The starting design was a nanobody modelled against a DUF6894 domain-containing protein from Lichenibacterium.

Target sequence: MPRYYFDIYDNENLFQDDYGIELESLYAARDQAIALLPDVARDVLPDGDHHTFKAVVKCRERRVRYVVSLTLDGAWVEPPTYAEGEPAPP

Starting nanobody: QVKLEESGGGSVQAGGSLRLSCAASGHIFEIKTMGWFRQVPGKEREGVARILTLIRKTWYADSVRDRFTISQDNAKNTVYLQMNSLKLEDTAIYYCTLRVSSDPSLFRTEDVWGQGTQVTVSS

Here is the predicted structure of the unmutated complex.
Amino acid sequence: MPRYYFDIYDNENLFQDDYGIELESLYAARDQAIALLPDVARDVLPDGDHHTFKAVVKCRERRVRYVVSLTLDGAWVEPPTYAEGEPAPP
Amino acid sequence: QVKLEESGGGSVQAGGSLRLSCAASGHIFEIKTMGWFRQVPGKEREGVARILTLIRKTWYADSVRDRFTISQDNAKNTVYLQMNSLKLEDTAIYYCTLRVSSDPSLFRTEDVWGQGTQVTVSS
Repeated sequence: MPRYYFDIYDNENLFQDDYGIELESLYAARDQAIALLPDVARDVLPDGDHHTFKAVVKCRERRVRYVVSLTLDGAWVEPPTYAEGEPAPP
Repeated sequence: QVKLEESGGGSVQAGGSLRLSCAASGHIFEIKTMGWFRQVPGKEREGVARILTLIRKTWYADSVRDRFTISQDNAKNTVYLQMNSLKLEDTAIYYCTLRVSSDPSLFRTEDVWGQGTQVTVSS
């Protein structure tokens, strides 16, 4: 079976997959990459109003085959007042 | 049904070591994460360590970083927590947790919890 590697970007911070896993197809690797991002986000969020997680699927030769991102973009409609509490840390 | 068998708890003097084990059995399609939480009676449960099984990415609470190590044995569906340099404040009930996929879709997951194992650190 083909071998695939899943590098993860937490914003600009790279976690490189040095192990890889054999999967039946590139489509299976795509599905794994998509399913991986919520798990990564669960370990990191909340952390400010803006955050992008990216998974990069590479084949055995380490060529990029698929890229997927999961992005959090939050915004106040209007800034909270002092009486409503202090803003959360970034 | 997924079942967790926890072991390795007990009593140890401060500065000592323990190794917790958690073995999963039953109908498992895919394990996505493995880890431990702990709870001191009367306090909120806190995460201790987790591992994303696909890429072996680990996470540790700041209070245990550099003292505890999480690892996995894929052949046995088992996760280990090596606890070194134990402190009195590490005394708690430790719960193994897994997030598993129930079918090939990868989108339907459930959290499975162990019954807990007592770790007691004395001076």

Numbering runs sequentially along each chain, without an antibody scheme. All structures were computed, and each effect reflects how favorably a predicted interface was rated, with nothing measured.

The nanobody's CDR2 laid Leu54 and Ile55 against a hydrophobic patch that included the target's Phe6, Phe15 and Leu36. Along the neighboring target helix, binder Lys32 and Arg99 formed salt bridges with Asp39, and binder Arg50 with Asp43. Each candidate was built from and compared with the reference, the best design so far.

## Candidate 1

K32Y, R56M, K57Y and L106D replaced residues that touched the target's Asp39, Tyr19, Phe15 and helix around Ala35, respectively. Predicted binding was far weaker, with no reliable pose. Removing three positive charges and adding a negative one probably suited this acidic surface poorly.

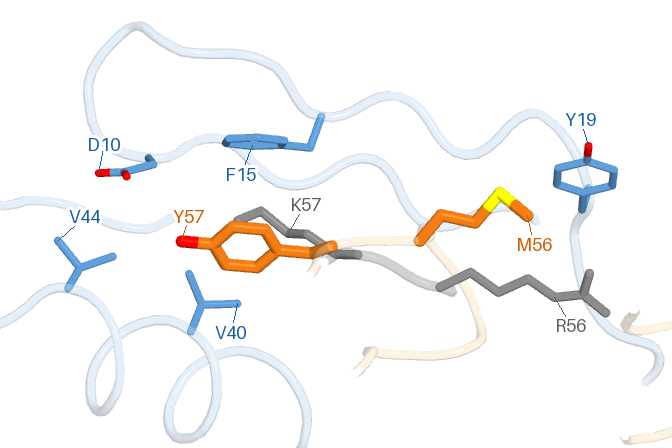
K57Y and R56M near target Phe15 and Tyr19, with old side chains gray, new ones orange and target residues blue. Here and below, any dashes link polar atoms that lie close in one sampled model; the text counts only contacts that most of the models share.

## Candidate 2

K32R, L52Y, K57M and L106I altered a similar region. Lys32 had paired with target Asp39, Leu52 had touched Asp39 and Val40, Lys57 Phe15, and Leu106 Asp31, Gln32 and Ala35. The result was a predicted gain, and this became the reference.

Arg32 kept the salt bridge and added a hydrogen bond to target Gln32. Tyr52 extended to the target's Leu36 and hydrogen-bonded to Asp43, Met57 reached Ile8 as well as Phe15, and Ile106 kept leucine's contacts. Binder Asp111 also paired with target Arg42. Fuller packing and added polar bonds plausibly helped, though no single mutation can be credited.

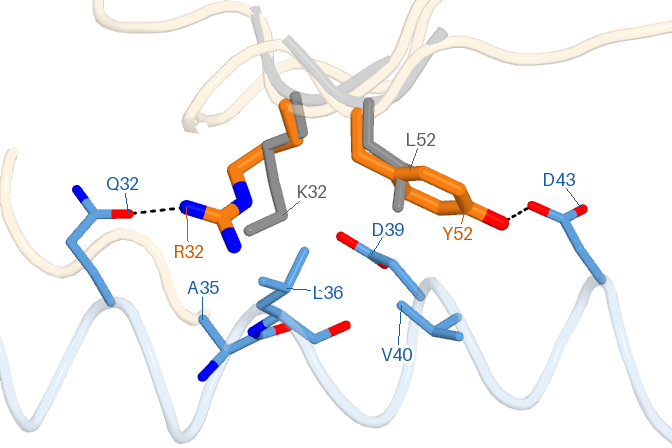
L52Y and K32R beside target Gln32, Leu36, Asp39 and Asp43.

## Candidate 3

Y52Q, L54I, I55D and R56T reworked CDR2, where Tyr52 lay on the target helix, Leu54 and Ile55 shared target Phe6, and Arg56 touched Tyr19. A large predicted loss followed, and the complex could not be placed with confidence. Burying aspartate among hydrophobic residues near target Asp17 was one likely cost.

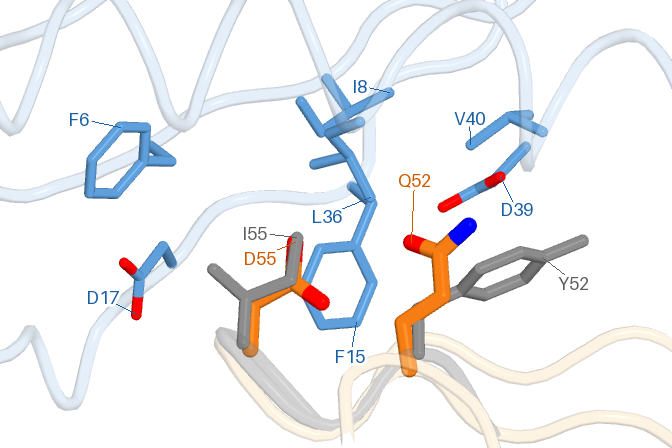
Y52Q and I55D overlaid on the reference pose, near target Phe6, Asp17 and Asp39.

## Candidate 4

M57L and F107Y changed residues resting on the target's Ile8 and Phe15, and on its Asp31, Ile34 and Ala35, respectively. Predicted binding was weaker. Leu57 lost Ile8, Tyr107 lost Asp31, and binder Arg32 lost its hydrogen bond to Gln32. Branched leucine may have lacked methionine's reach, although the tyrosine could also have contributed.

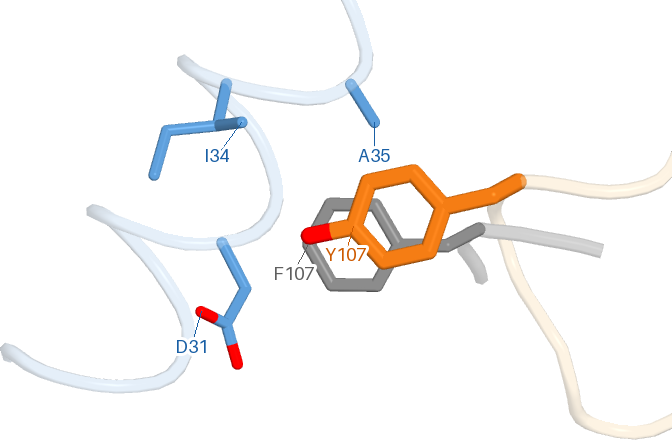
F107Y beside target Asp31, Ile34 and Ala35.

## Candidate 5

R56I and R99W replaced two arginines, one against target Tyr19 and the other paired with Asp39 but close to the like-charged Arg42. Predicted binding fell sharply, leaving no dependable pose. Any relief from repulsion was apparently outweighed by the lost salt bridge, the added bulk or the change at position 56.

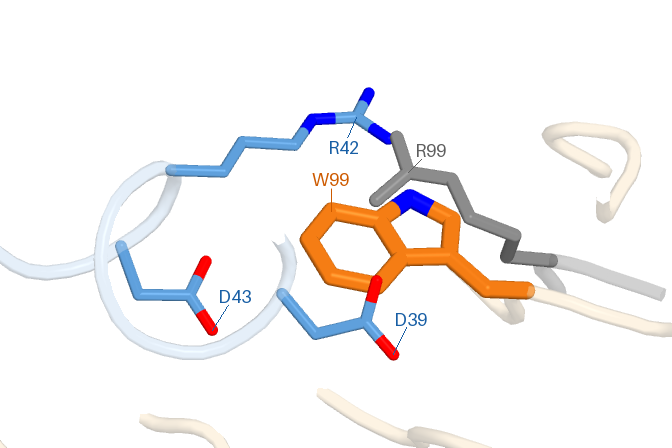
R99W near target Asp39, Arg42 and Asp43.

## Candidate 6

I55L alone altered the residue touching the target's Phe6, Phe15 and Asp17. Predicted binding was essentially unchanged, and the reference stayed. Leucine kept Phe6 and exchanged the others for Ile8 and Leu36, suggesting that the patch accepted either shape of this aliphatic side chain.

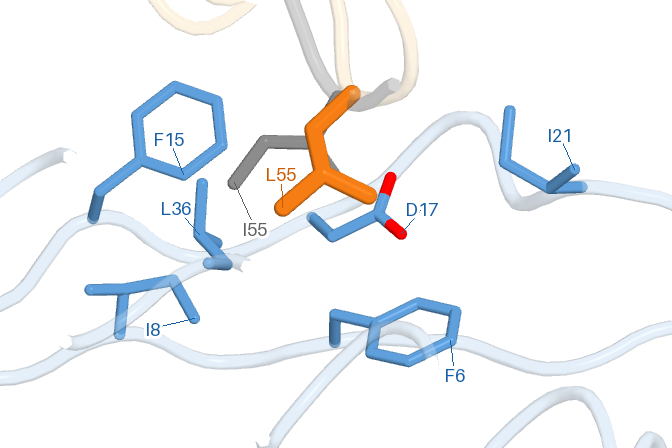
I55L among target Phe6, Ile8, Phe15 and Leu36.

## Candidate 7

Y52M and D111E changed the residues that hydrogen-bonded to target Asp43 and paired with target Arg42. There was no clear predicted difference, so neither was kept. Met52 still covered the target's Leu36, Asp39 and Val40, Glu111 made no lasting contact, and binder Leu54 picked up Leu36. Packing at position 52 therefore seemed more important than the two lost polar bonds.

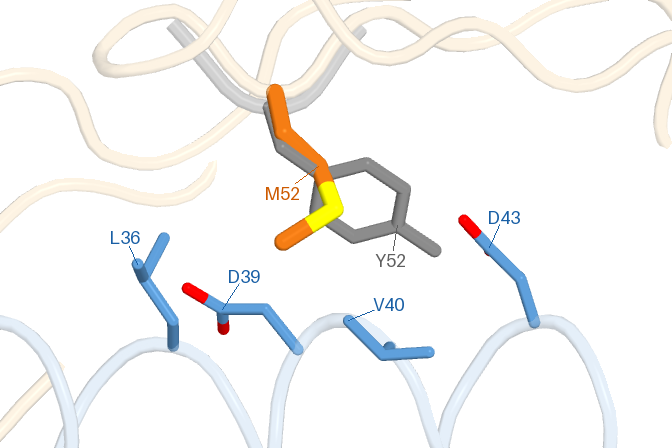
Y52M against target Leu36, Asp39, Val40 and Asp43.

## Candidate 8

S101T added a methyl group to a CDR3 residue with no stable target contact. Predicted binding was stronger, making this the reference. Thr101 also stayed off the target, and binder Asp111 lost its salt bridge to Arg42. The contacts did not explain the gain, though branched threonine may have steadied the loop.

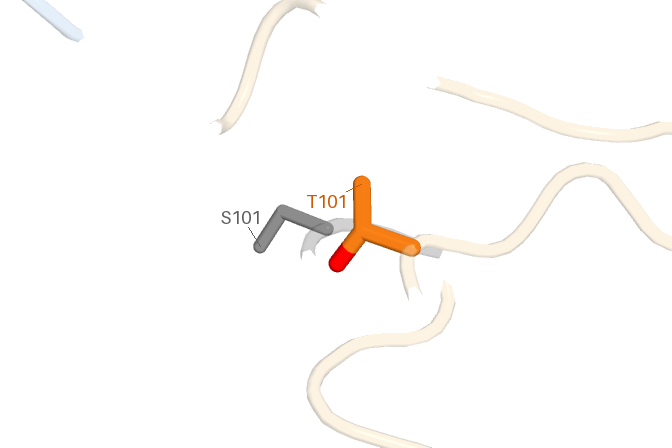
S101T, with no target residue near enough to show.

## Candidate 9

Y52G and I55F removed the ring lying on the target helix and enlarged the residue now nestled among target Phe6, Ile8, Phe15 and Leu36. The predicted loss was large, and no trustworthy pose emerged. Glycine probably left a gap, while phenylalanine may have crowded the patch.

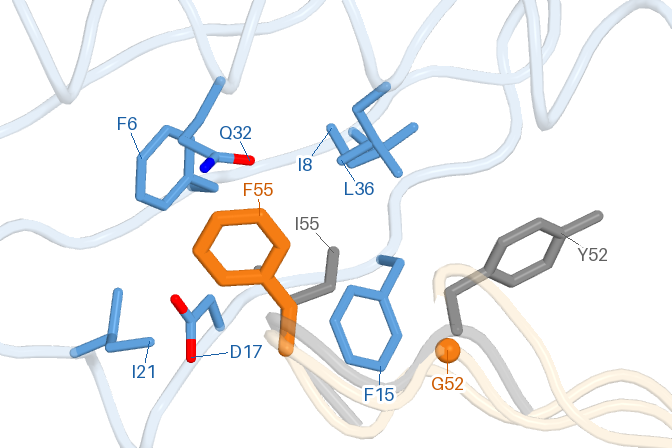
I55F and Y52G overlaid on the reference pose, near target Phe6, Phe15 and Leu36.

## Candidate 10

Y52H, R56W, M57V and F107L changed residues touching the target around Val40, Tyr19, Ile8 and Ile34, respectively. Binding was predicted to be much weaker, and the pose was uncertain. Three side chains shrank while a bulky ring replaced arginine, which plausibly spoiled the fit in several places.

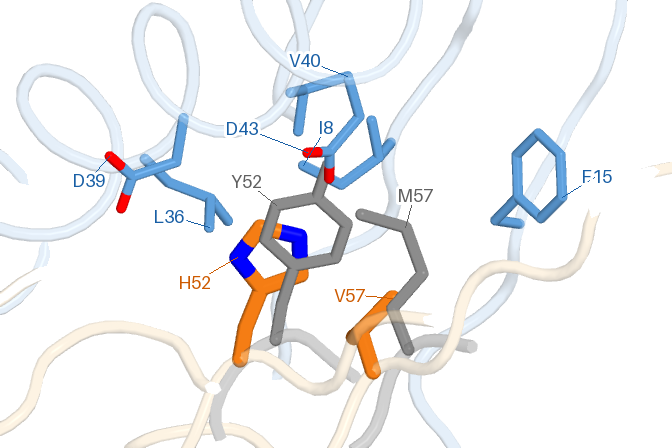
Y52H and M57V near target Ile8, Phe15, Val40 and Asp43.

## Candidate 11

R50Y, I55Y, R56N and I106N replaced the partners of the target's Asp43, hydrophobic patch, Tyr19 and Ala35, in that order. This brought a steep predicted loss, without a credible pose. Giving up a salt bridge while putting polar groups into packed positions was a likely cause.

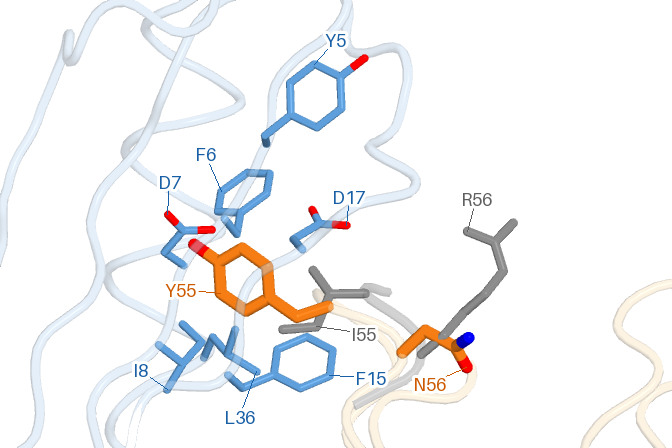
I55Y and R56N overlaid on the reference pose, near target Phe6, Phe15 and Asp17.

## Candidate 12

E30D, I55L, R56L and T109V came together. Glu30 had only grazed target Gln32, Ile55 sat in the patch, Arg56 lay on Tyr19, and Thr109 had no regular partner. Predicted binding was far weaker, with no settled pose. Since I55L alone had been tolerated, suspicion fell on the others, particularly the loss of Arg56.

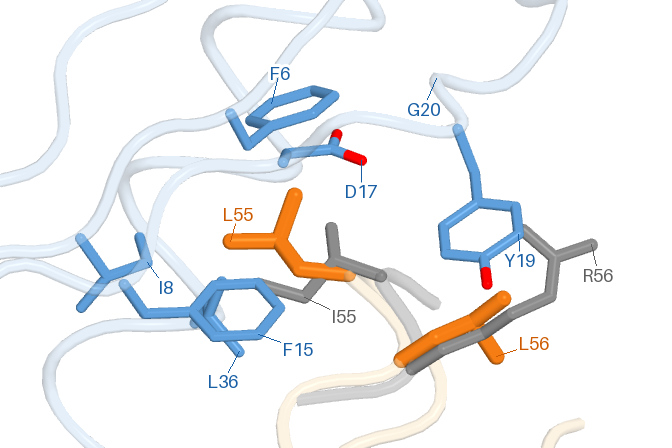
I55L and R56L overlaid on the reference pose, near target Phe6, Phe15 and Tyr19.

## Candidate 13

E30N and R32N changed CDR1, where Glu30 brushed target Gln32 and Arg32 bonded to both Gln32 and Asp39. A large predicted loss resulted. The asparagines made only glancing contact, and binder Arg99 lost its bonds to target Asp43 and the Asp39 backbone, despite some new packing elsewhere. Short, neutral Asn32 probably could not sustain this polar network.

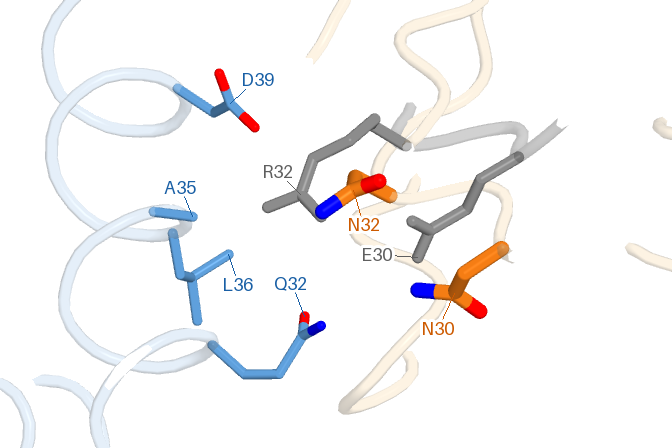
R32N and E30N near target Gln32 and Asp39.

## Candidate 14

M57A alone trimmed the side chain spanning target Ile8 and Phe15. Predicted binding weakened. Alanine touched only Phe15, and new contacts by binder Arg32 and Leu54 did not compensate. As with Leu57, contact with Ile8 was lost, supporting the inference that methionine's length mattered.

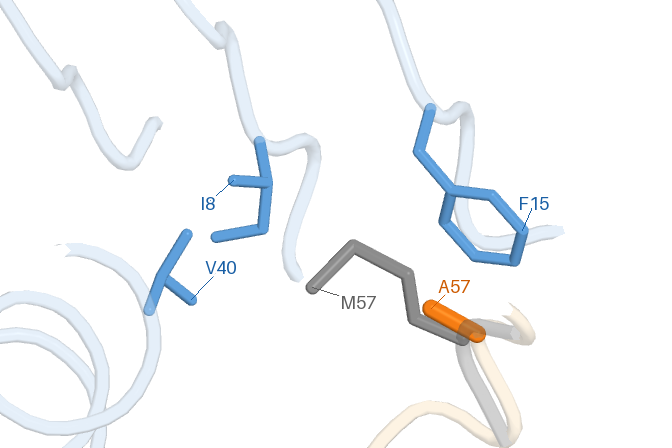
M57A near target Ile8, Phe15 and Val40.

## Candidate 15

Y52N and R56E replaced the ring on the target helix and reversed the charge beside target Tyr19. Predicted binding dropped greatly, and no convincing pose was found. Asparagine probably covered too little of the target's Leu36 and Val40, and glutamate may have been repelled by the acidic surface.

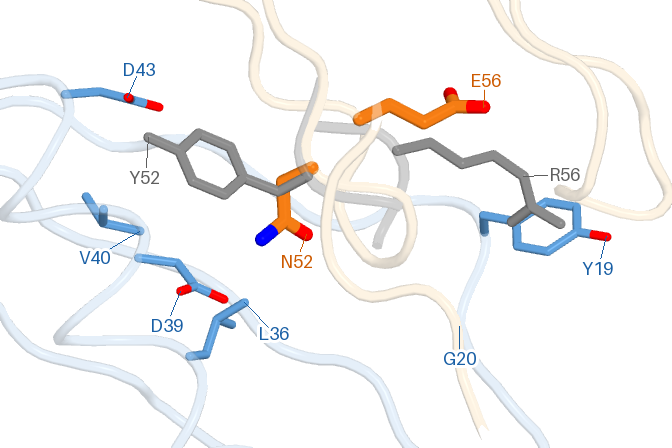
Y52N and R56E near target Tyr19, Leu36, Val40 and Asp43.

## Candidate 16

R50N, I55N, R56V and F107V altered contacts with the target's Asp43, hydrophobic patch, Tyr19 and Ile34, respectively. The predicted loss was severe, with the nanobody's placement unresolved. Lost charge and reduced hydrophobic packing could both have contributed.

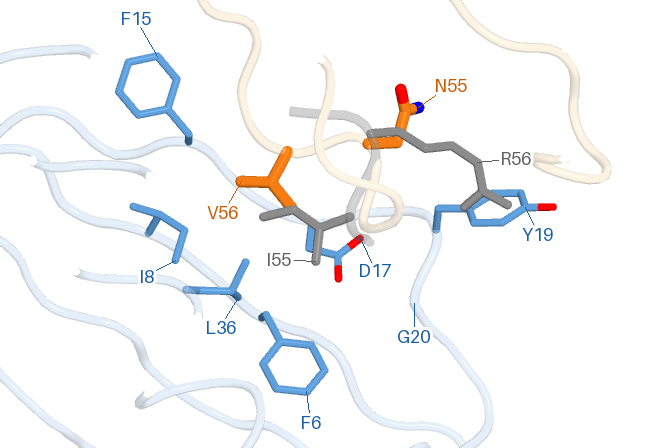
I55N and R56V near target Phe6, Phe15 and Tyr19.

## Candidate 17

R50F, I55V, R56F and I106P again changed the partners of the target's Asp43, patch and Tyr19, along with the residue on Asp31 and Ala35. Predicted binding was much weaker, and the pose shifted. Phe50 touched Asp43 without a salt bridge, Val55 kept only Phe6 and Leu36, Phe56 moved to Ile21, and Pro106 left the target. New contacts by binder Trp59 apparently could not repay these losses.

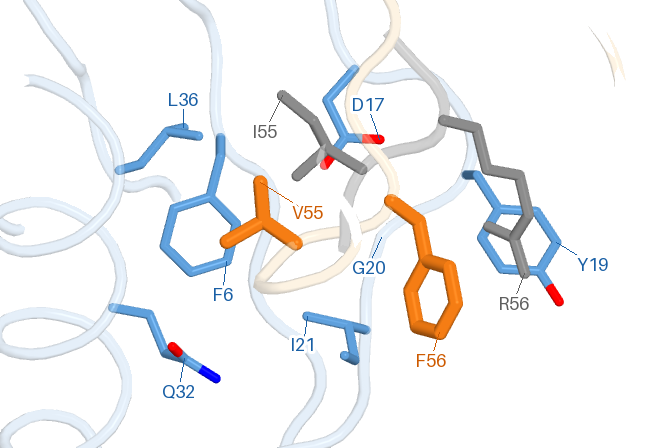
I55V and R56F near target Phe6, Tyr19, Ile21 and Leu36.

## Candidate 18

F29Y in CDR1 and P104G in CDR3 changed residues with no persistent target contact. Together they gave a predicted gain and became the reference. Neither new residue engaged the target. Binder Phe107 regained target Asp31, while Arg32 lost its Asp39 salt bridge and Ile55 lost Leu36. These contacts did not account for the gain, which may have come from altered loop shape.

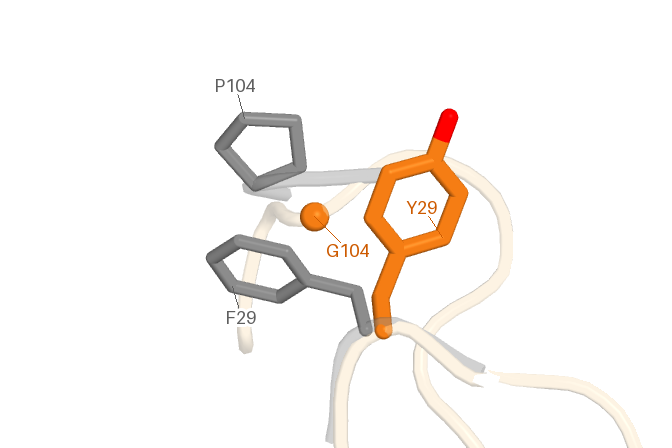
F29Y and P104G, with no target residue near enough to show.

## What the target wants

Candidate 18 was the best overall, carrying F29Y, K32R, L52Y, K57M, S101T, P104G and L106I. Its predicted binding was far stronger than the starting design's, and its interface was modelled with confidence.

Final nanobody: QVKLEESGGGSVQAGGSLRLSCAASGHIYEIRTMGWFRQVPGKEREGVARIYTLIRMTWYADSVRDRFTISQDNAKNTVYLQMNSLKLEDTAIYYCTLRVTSDGSIFRTEDVWGQGTQVTVSS

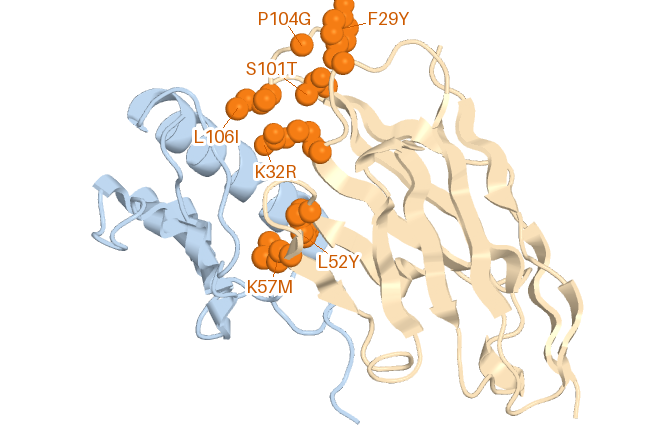
The final complex, with the target pale blue, the binder pale orange and side chains that differ from the start as orange spheres.

The predictions favored a hydrophobic CDR2 on the target's Phe6, Ile8, Phe15 and Ile21, with leucine at binder position 54, isoleucine or leucine at 55 and long, flexible methionine at 57. Position 52 suited tyrosine or methionine, large enough to cover target Leu36 and Val40. Binder Ile106 and Phe107 supplied further packing around target Ala35.

Along the helix, the predictions favored arginines at binder positions 32, 50 and 99, facing target Gln32, Asp39 and Asp43. Every candidate that replaced Arg56, the partner of target Tyr19, fared far worse, though none changed it alone.

The changes to avoid, judging mostly from combined mutations, were removing those arginines, adding negative charge at the interface, putting polar or aromatic residues at 55, and shortening 52 or 57. Modest loop changes outside the contact surface were worth testing, since they also brought predicted gains.